# Fitting a nanobody to a stress-response A/B barrel protein

A tryptophan on a β-strand, with phenylalanines and helical leucines nearby, marks the site considered here on a stress-response A/B barrel domain-containing protein from Acidobacteriota.

Target: MAVIMRLVQQFEHSKREEFIALEKQFAALEHRGILPRGERLIPISSRDPGNTLIWQASFKDLCAAQAALKLFETNPEHTELAHKQKHFFKDAWIEFYEVLEC

Starting nanobody: EVQLVESGGGLVQPGGSLRLSCAASGFPLAFYNMSWVRQAPGKGLEWIGRILVLDIAYYNPSLESLVTISRDNSKNTLYLQMNSLRAEDTATYYCARNRPSRDAPPNDMNFDVWGQGTTVTVSS

Modelled complex:
């Protein structure tokens, strides 16, 4: 069953530019095939506050999504960038959605 | 059933180290922010720290040099490493699951699941 994973990230309002600059470096790793490729979403009209950045990706099943989380934990290029980015977070959480086939 | 069960408490000498465990069941630990909290005898709750998804951790500034929060998502287990323990670290230690927030949340004790606690006594 196809799954959408969302990393919902709230950054310090005053650190928007720094947060997004690091997100571009994460995206470069994705384009090189090192990390799963996702989309980055910024609220226009949503219940999320304006200091939110959502990373979203589709996986073939929940097992594949969990493998991606393990890769984030273990890949040294990811962990180096995550270490730099941690100073700009207020909060973060993860959401999973099952794709309903119609 | 969603549960958190702490273990690893006990008697330790001043200057010693201890690693507490929090076994989660009924939910994948990797999907949630998790916290450690303690309560010394006759005192209120004191927040120790929180580990976010993607394993970014924040700590109470007064404890930051003494504690490390980690987790092993393959074992669904949260850990608290404590070093250089002092008598004032005698407390019951709890793990707790943070409730997700879409507002600019206070860095406070907004939890929807608690463990039963494990007691640490620092004494010679």
């Amino acid at each position: 069953m196809a799954v959408i994973m969302r990393l919902v990230q709230q950054f310090e309002h005053s650190k928007r530019e720094e947060f997004i600059a690091l997100e571009k470096q994460f995206a470069a790793l994705e384009h090189r095939g090192i990390l799963p490729r996702g989309e980055r979403l910024i609220p226009i009209s949503s219940r999320d506050p304006g200091n939110t950045l959502i990373w979203q990706a589709s996986f073939k099943d929940l097992c594949a999504a969990q493998a991606a989380l393990k890769l984030f934990e273990t890949n040294p290029e990811h962990t180096e960038l995550a270490h730099k980015q941690k100073h700009f977070f207020k909060d973060a959480w993860i959401e999973f959605y099952e794709v309903l086939e119609c | 059933e969603v549960q958190l069960v702490e273990s690893g408490g006990g008697l330790v000498q001043p200057g010693g180290s201890l690693r507490l465990s929090c076994a989660a069941s009924g939910f994948p630990l990797a999907f949630y922010n998790m916290s450690w909290v303690r309560q010394a005898p006759g005192k209120g709750l004191e927040w120790i720290g929180r580990i976010l998804v993607l394993d970014i951790a924040y700590y109470n500034p007064s404890l930051e040099s003494l504690v490390t929060i980690s987790r092993d998502n393959s074992k669904n287990t949260l850990y608290l490493q404590m070093n250089s323990l002092r008598a004032e670290d005698t407390a019951t230690y709890y793990c707790a699951r943070n409730r997700p927030s879409r507002d600019a949340p206070p860095n406070d004790m907004n939890f929807d699941v608690w463990g039963q606690g494990t007691t640490v006594t620092v004494s010679s």

Every structure and change in binding here comes from prediction, not measurement. Numbering runs sequentially along each chain, without an antibody scheme. Each round mutates the binder's running best, initially the starting nanobody.

## Round 1

Binder N33 in CDR1 hydrogen-bonds to the target's A92 backbone. In CDR3, S101 grazes target W93, while R102 rests against it and forms salt bridges with target D48 and E95. What do N33→D, S101→T and R102→Y do together?

Result: They are predicted to diminish binding greatly, and no reliable pose emerges. Losing a positive charge and adding a negative one near an acidic surface may be responsible.

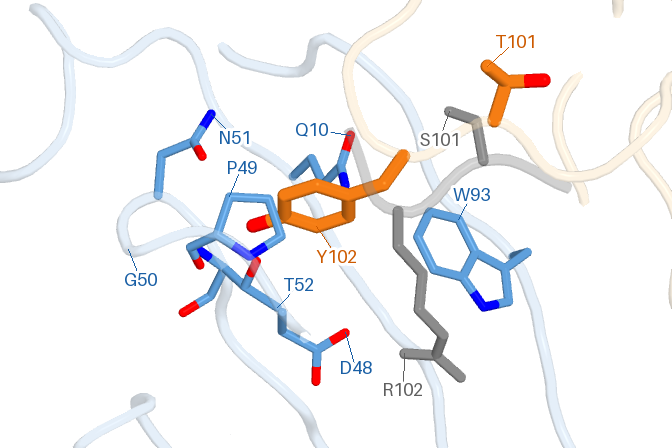
R102→Y and S101→T are overlaid on the earlier pose near target D48 and W93, with old side chains gray, new ones orange and target residues blue. Here and below, any dashes link polar atoms that lie close in one sampled model; the text counts only contacts that most of the models share.

## Round 2

Binder Y58 in CDR2 lies against target F89 and hydrogen-bonds to its backbone. How does Y58→D fare?

Result: It is a better predicted binder and becomes the running best. D58 makes no lasting contact with the target, so the contacts leave the gain unexplained.

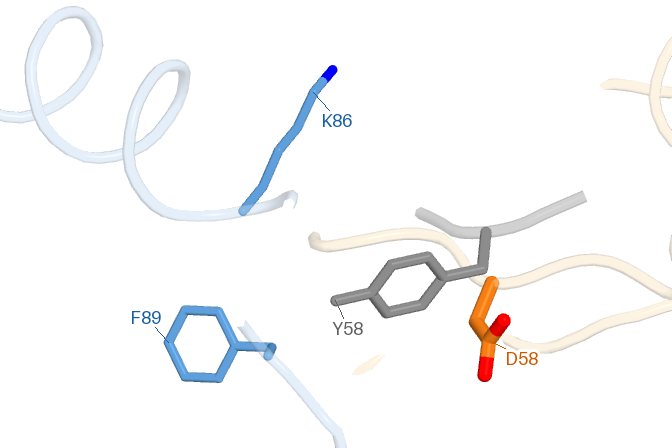
Y58→D appears beside target K86 and F89.

## Round 3

What happens when N33→H alone replaces the asparagine bonded to the target's A92 backbone?

Result: The modelled interaction gets much weaker, with no dependable pose. The backbone bond may require asparagine's particular size and geometry.

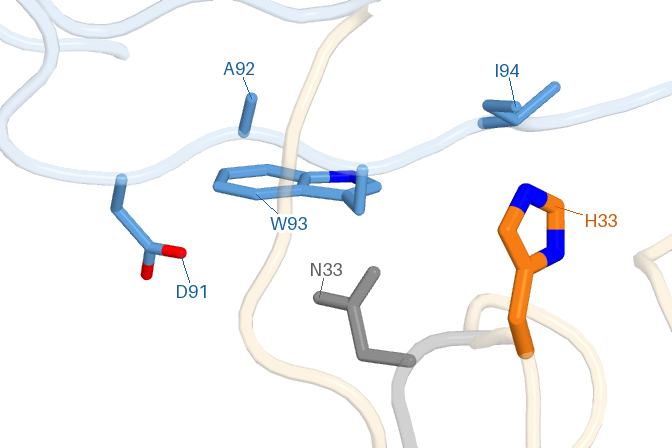
N33→H is shown with target D91 through I94.

## Round 4

Binder F31 in CDR1 nestles among target L62, Q66, L69 and F96. What does the added hydroxyl of F31→Y do?

Result: It is expected to hurt. Y31 hydrogen-bonds to target Q66, and binder N33 to target D91, but contact with L62 disappears. The polar gains apparently cannot repay a poorer nonpolar fit.

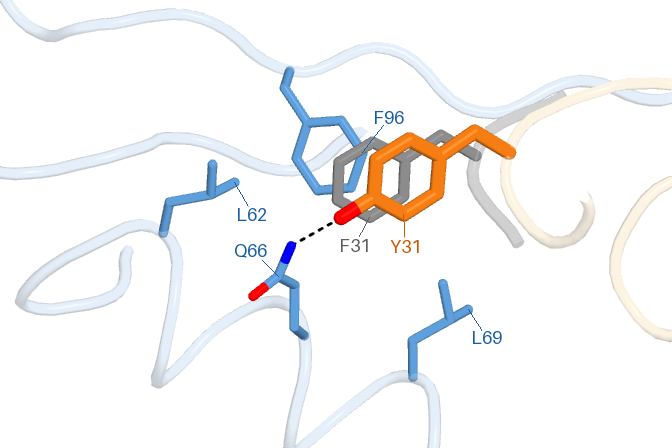
F31→Y sits among target L62, Q66, L69 and F96.

## Round 5

How does F31→M, nonpolar but flexible, compare with the ring in that same pocket?

Result: It is inferior by the score. M31 reaches the same target residues, but binder V53 loses contact with target A92 and W93. The rigid ring may help seat the neighboring loop.

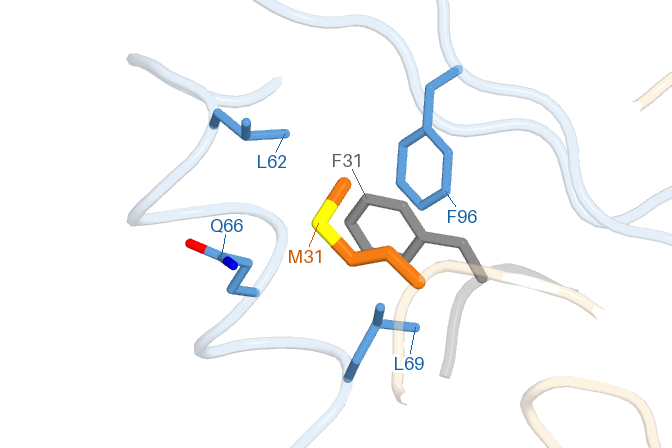
F31→M faces target L62, Q66, L69 and F96.

## Round 6

Suppose F31→W enlarges the ring beside target F96, while N33→V makes the partner of target A92 nonpolar. What follows?

Result: This is a far poorer predicted binder that cannot be placed reliably. Valine's side chain cannot hydrogen-bond and tryptophan may crowd the pocket; either could contribute.

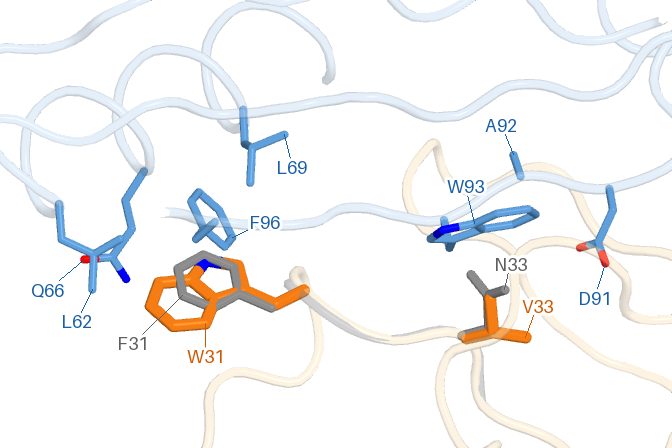
F31→W and N33→V are overlaid on the earlier pose near target L69, A92 and F96.

## Round 7

In the binder's CDR2, L52 touches target D91, and D55 sits near the like-charged target E73. P105 in CDR3 has no steady partner. What comes of L52→N, D55→E and P105→E?

Result: The modelled interaction gets stronger, and all three carry forward. N52 hydrogen-bonds to D91, E55 remains near E73, and E105 stays unengaged. Binder P28 now meets target Q66, and binder L54 meets target F89 and A92. A polar partner plausibly suits D91 better than leucine does, though that mutation is not isolated.

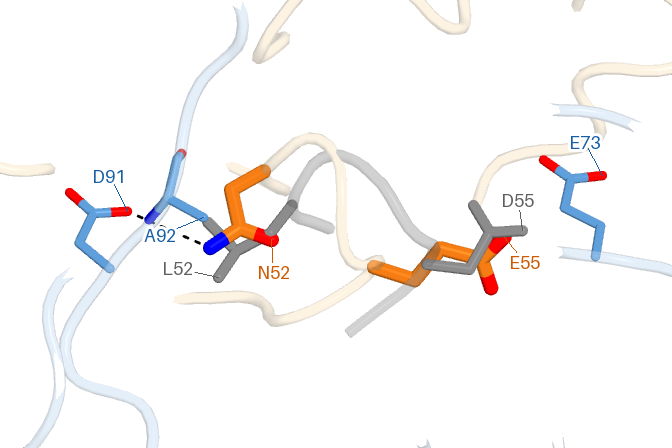
L52→N and D55→E appear with target E73, D91 and A92.

## Round 8

Binder A30 in CDR1 only brushes target L69 and I94, while I56 in CDR2 leans on target K86 and F89. Do A30→M and I56→L help or hurt?

Result: The pair is predicted to boost binding and joins the running best. M30 lies against target L69 and K70, and L56 keeps isoleucine's partners. Methionine's reach may bury more helix surface, although L56 could also contribute.

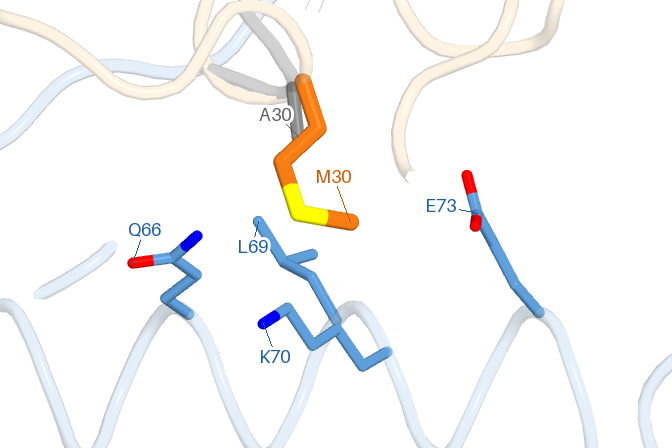
A30→M is shown beside target Q66, L69, K70 and E73.

## Round 9

Binder P28 in CDR1 contacts target Q66, and V53 in CDR2 sits on target A92, W93 and I94. What about P28→S with V53→D?

Result: The variant is far inferior by the score and lacks a trustworthy pose. Burying a charge against nonpolar strand residues is a likely cost, and losing proline may loosen CDR1.

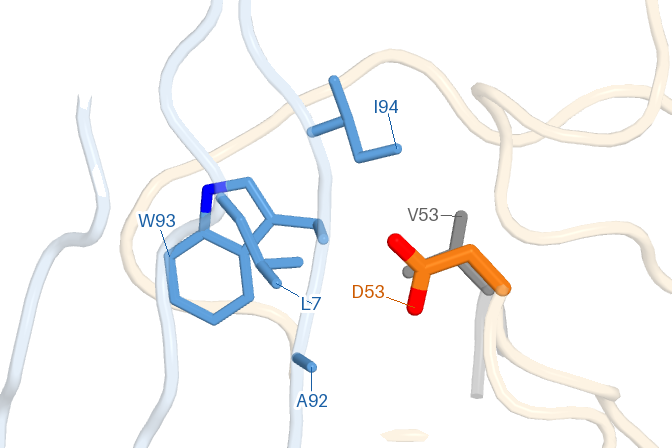
V53→D is overlaid on the earlier pose near target L7, A92, W93 and I94.

## Round 10

Binder R102 currently forms a salt bridge with target D48 and touches target W93. What does the shorter, neutral R102→N do?

Result: Predicted binding is about the same, and the running best keeps arginine. N102 hydrogen-bonds to D48 and still touches W93, as binder P100 now does too. The salt bridge therefore seems replaceable.

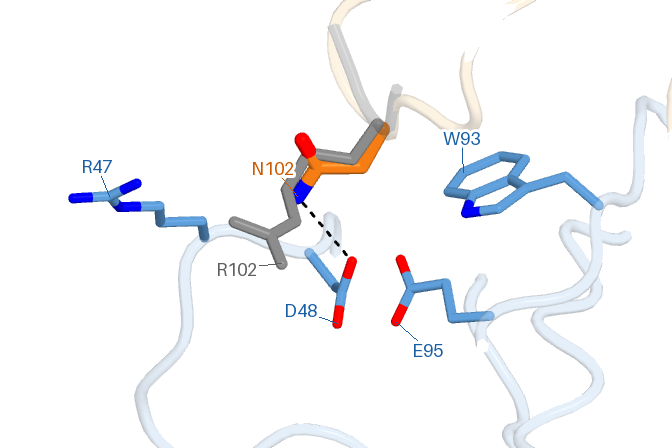
R102→N appears with target D48, W93 and E95.

## Round 11

F31→Y returns to the pocket by target L62, and L56→I restores isoleucine beside target K86 and F89. How does the combination fare?

Result: It is expected to hurt badly. Y31 again bonds to Q66 and loses L62, while I56 loses K86. Binder M30 and R102 also part from target K70 and W93, respectively. Lost packing probably matters, but the changed background prevents blaming I56 for the steeper drop than in round 4.

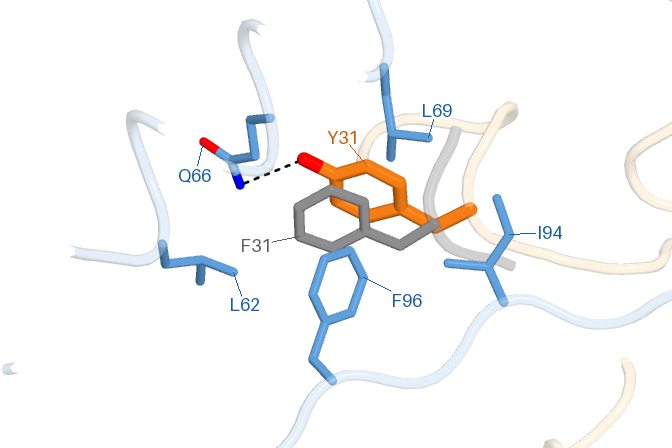
F31→Y is drawn with target L62, Q66, L69 and F96.

## Round 12

Binder V53 covers target A92 through I94, and S101 skims target W93. What does the extra bulk of V53→M and S101→I bring?

Result: The modelled interaction gets far weaker, leaving the pose uncertain. Methionine may overfill valine's space, though I101 could share the blame.

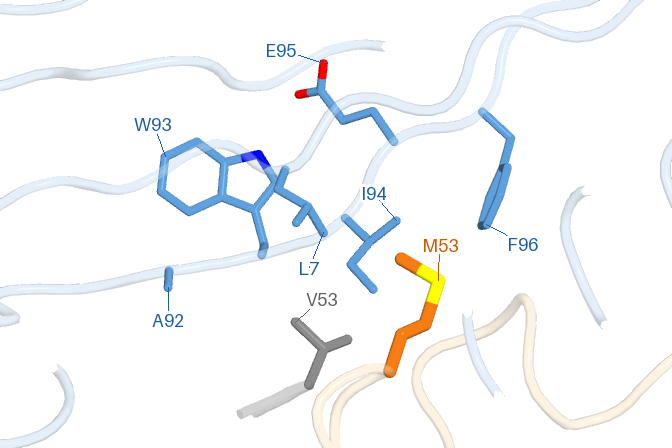
V53→M is shown near target L7 and A92 through F96.

## Round 13

And what of V53→T, which keeps valine's shape against that strand but swaps a methyl for a hydroxyl?

Result: It is a much poorer predicted binder, and the pose shifts. T53 touches target I94 and bonds to its backbone but leaves A92 and W93. Binder N52 and L54 gain contacts, while N33 loses its A92 bond and P28 and M30 lose helix contacts. A compact, wholly nonpolar residue here seems to hold the loops in register.

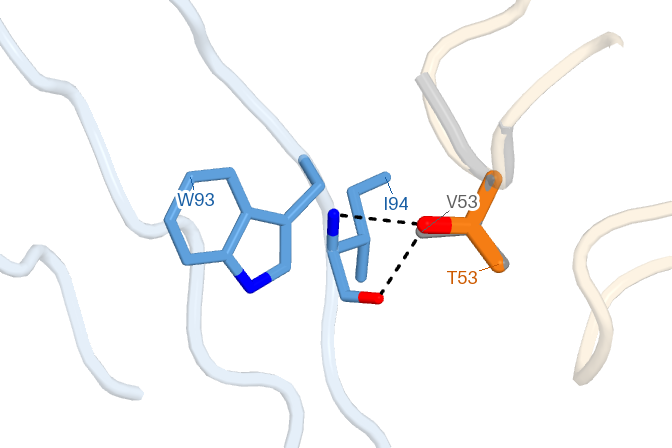
V53→T appears by target W93 and I94, with the old binder overlaid on the new pose.

## Round 14

Binder F31 occupies the pocket lined by target L62 and L69, and L54 in CDR2 touches target F89 and A92. Where do F31→Q and L54→I lead?

Result: They are predicted to diminish binding. Q31 bonds to target Q66 and keeps F96 but loses the leucines. I54 retains its partners and adds a backbone hydrogen bond to target K86, making the pocket the likelier source of the loss.

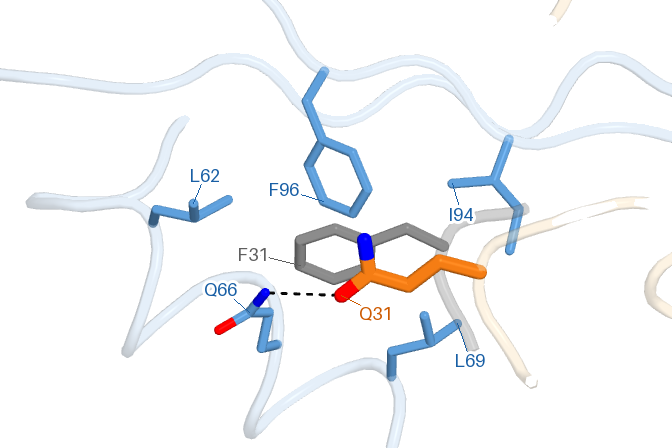
F31→Q is shown among target L62, Q66, L69 and F96.

## Round 15

Binder P28 and F31 both touch target Q66. What if both grow, through P28→M and F31→W?

Result: The variant is inferior by the score. M28 scarcely reaches Q66; W31 bonds to it and keeps target L62 and F96 but loses L69. Binder M30 leaves target K70, suggesting that CDR1 fits the helix less well.

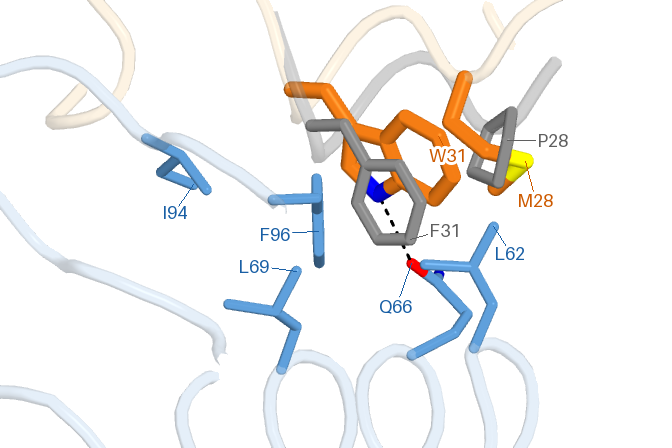
F31→W and P28→M appear beside target L62, Q66, L69 and F96.

## Round 16

What if those same neighbors of target Q66 shrink, through P28→A and F31→I?

Result: The pair is expected to hurt greatly. A28 only grazes Q66, and I31 keeps just target F96. Binder S101 gains a backbone bond to target W93 as R102 leaves it. Branched isoleucine probably cannot span the pocket, though losing proline may add to the cost.

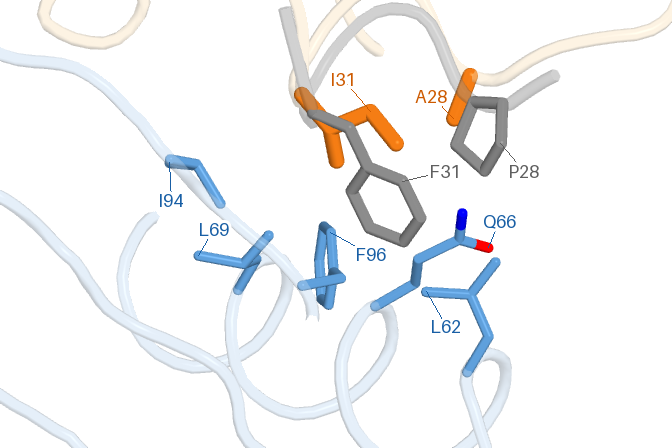
F31→I and P28→A are drawn with target L62, Q66, L69 and F96.

## What the target wants

The overall best carries A30→M, L52→N, D55→E, I56→L, Y58→D and P105→E. It is far superior to the start by the score, with a confidently modelled interface.

Final nanobody: EVQLVESGGGLVQPGGSLRLSCAASGFPLMFYNMSWVRQAPGKGLEWIGRINVLELADYNPSLESLVTISRDNSKNTLYLQMNSLRAEDTATYYCARNRPSRDAEPNDMNFDVWGQGTTVTVSS

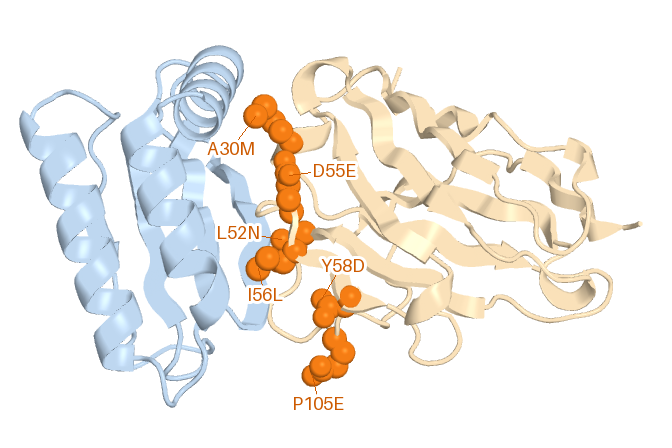
The final complex shows the target in pale blue and the binder in pale orange, with mutated side chains as orange spheres.

The predictions favor three binder anchors: phenylalanine at 31 among target L62, Q66, L69 and F96; valine at 53 against target A92 through I94; and asparagine at 33 for the A92 backbone.

Around these, they favor a long nonpolar side chain at 30 along target L69 and K70, a hydrogen-bond donor at 52 for target D91, and leucine at 56 by target K86 and F89, although each arrives alongside other mutations. Aspartate is preferred to tyrosine at 58, while 102 accepts arginine or asparagine opposite target D48.

They discourage replacing N33, reshaping F31 or making V53 polar. At 31 and 53, a new hydrogen bond does not appear to repay the nonpolar packing it displaces.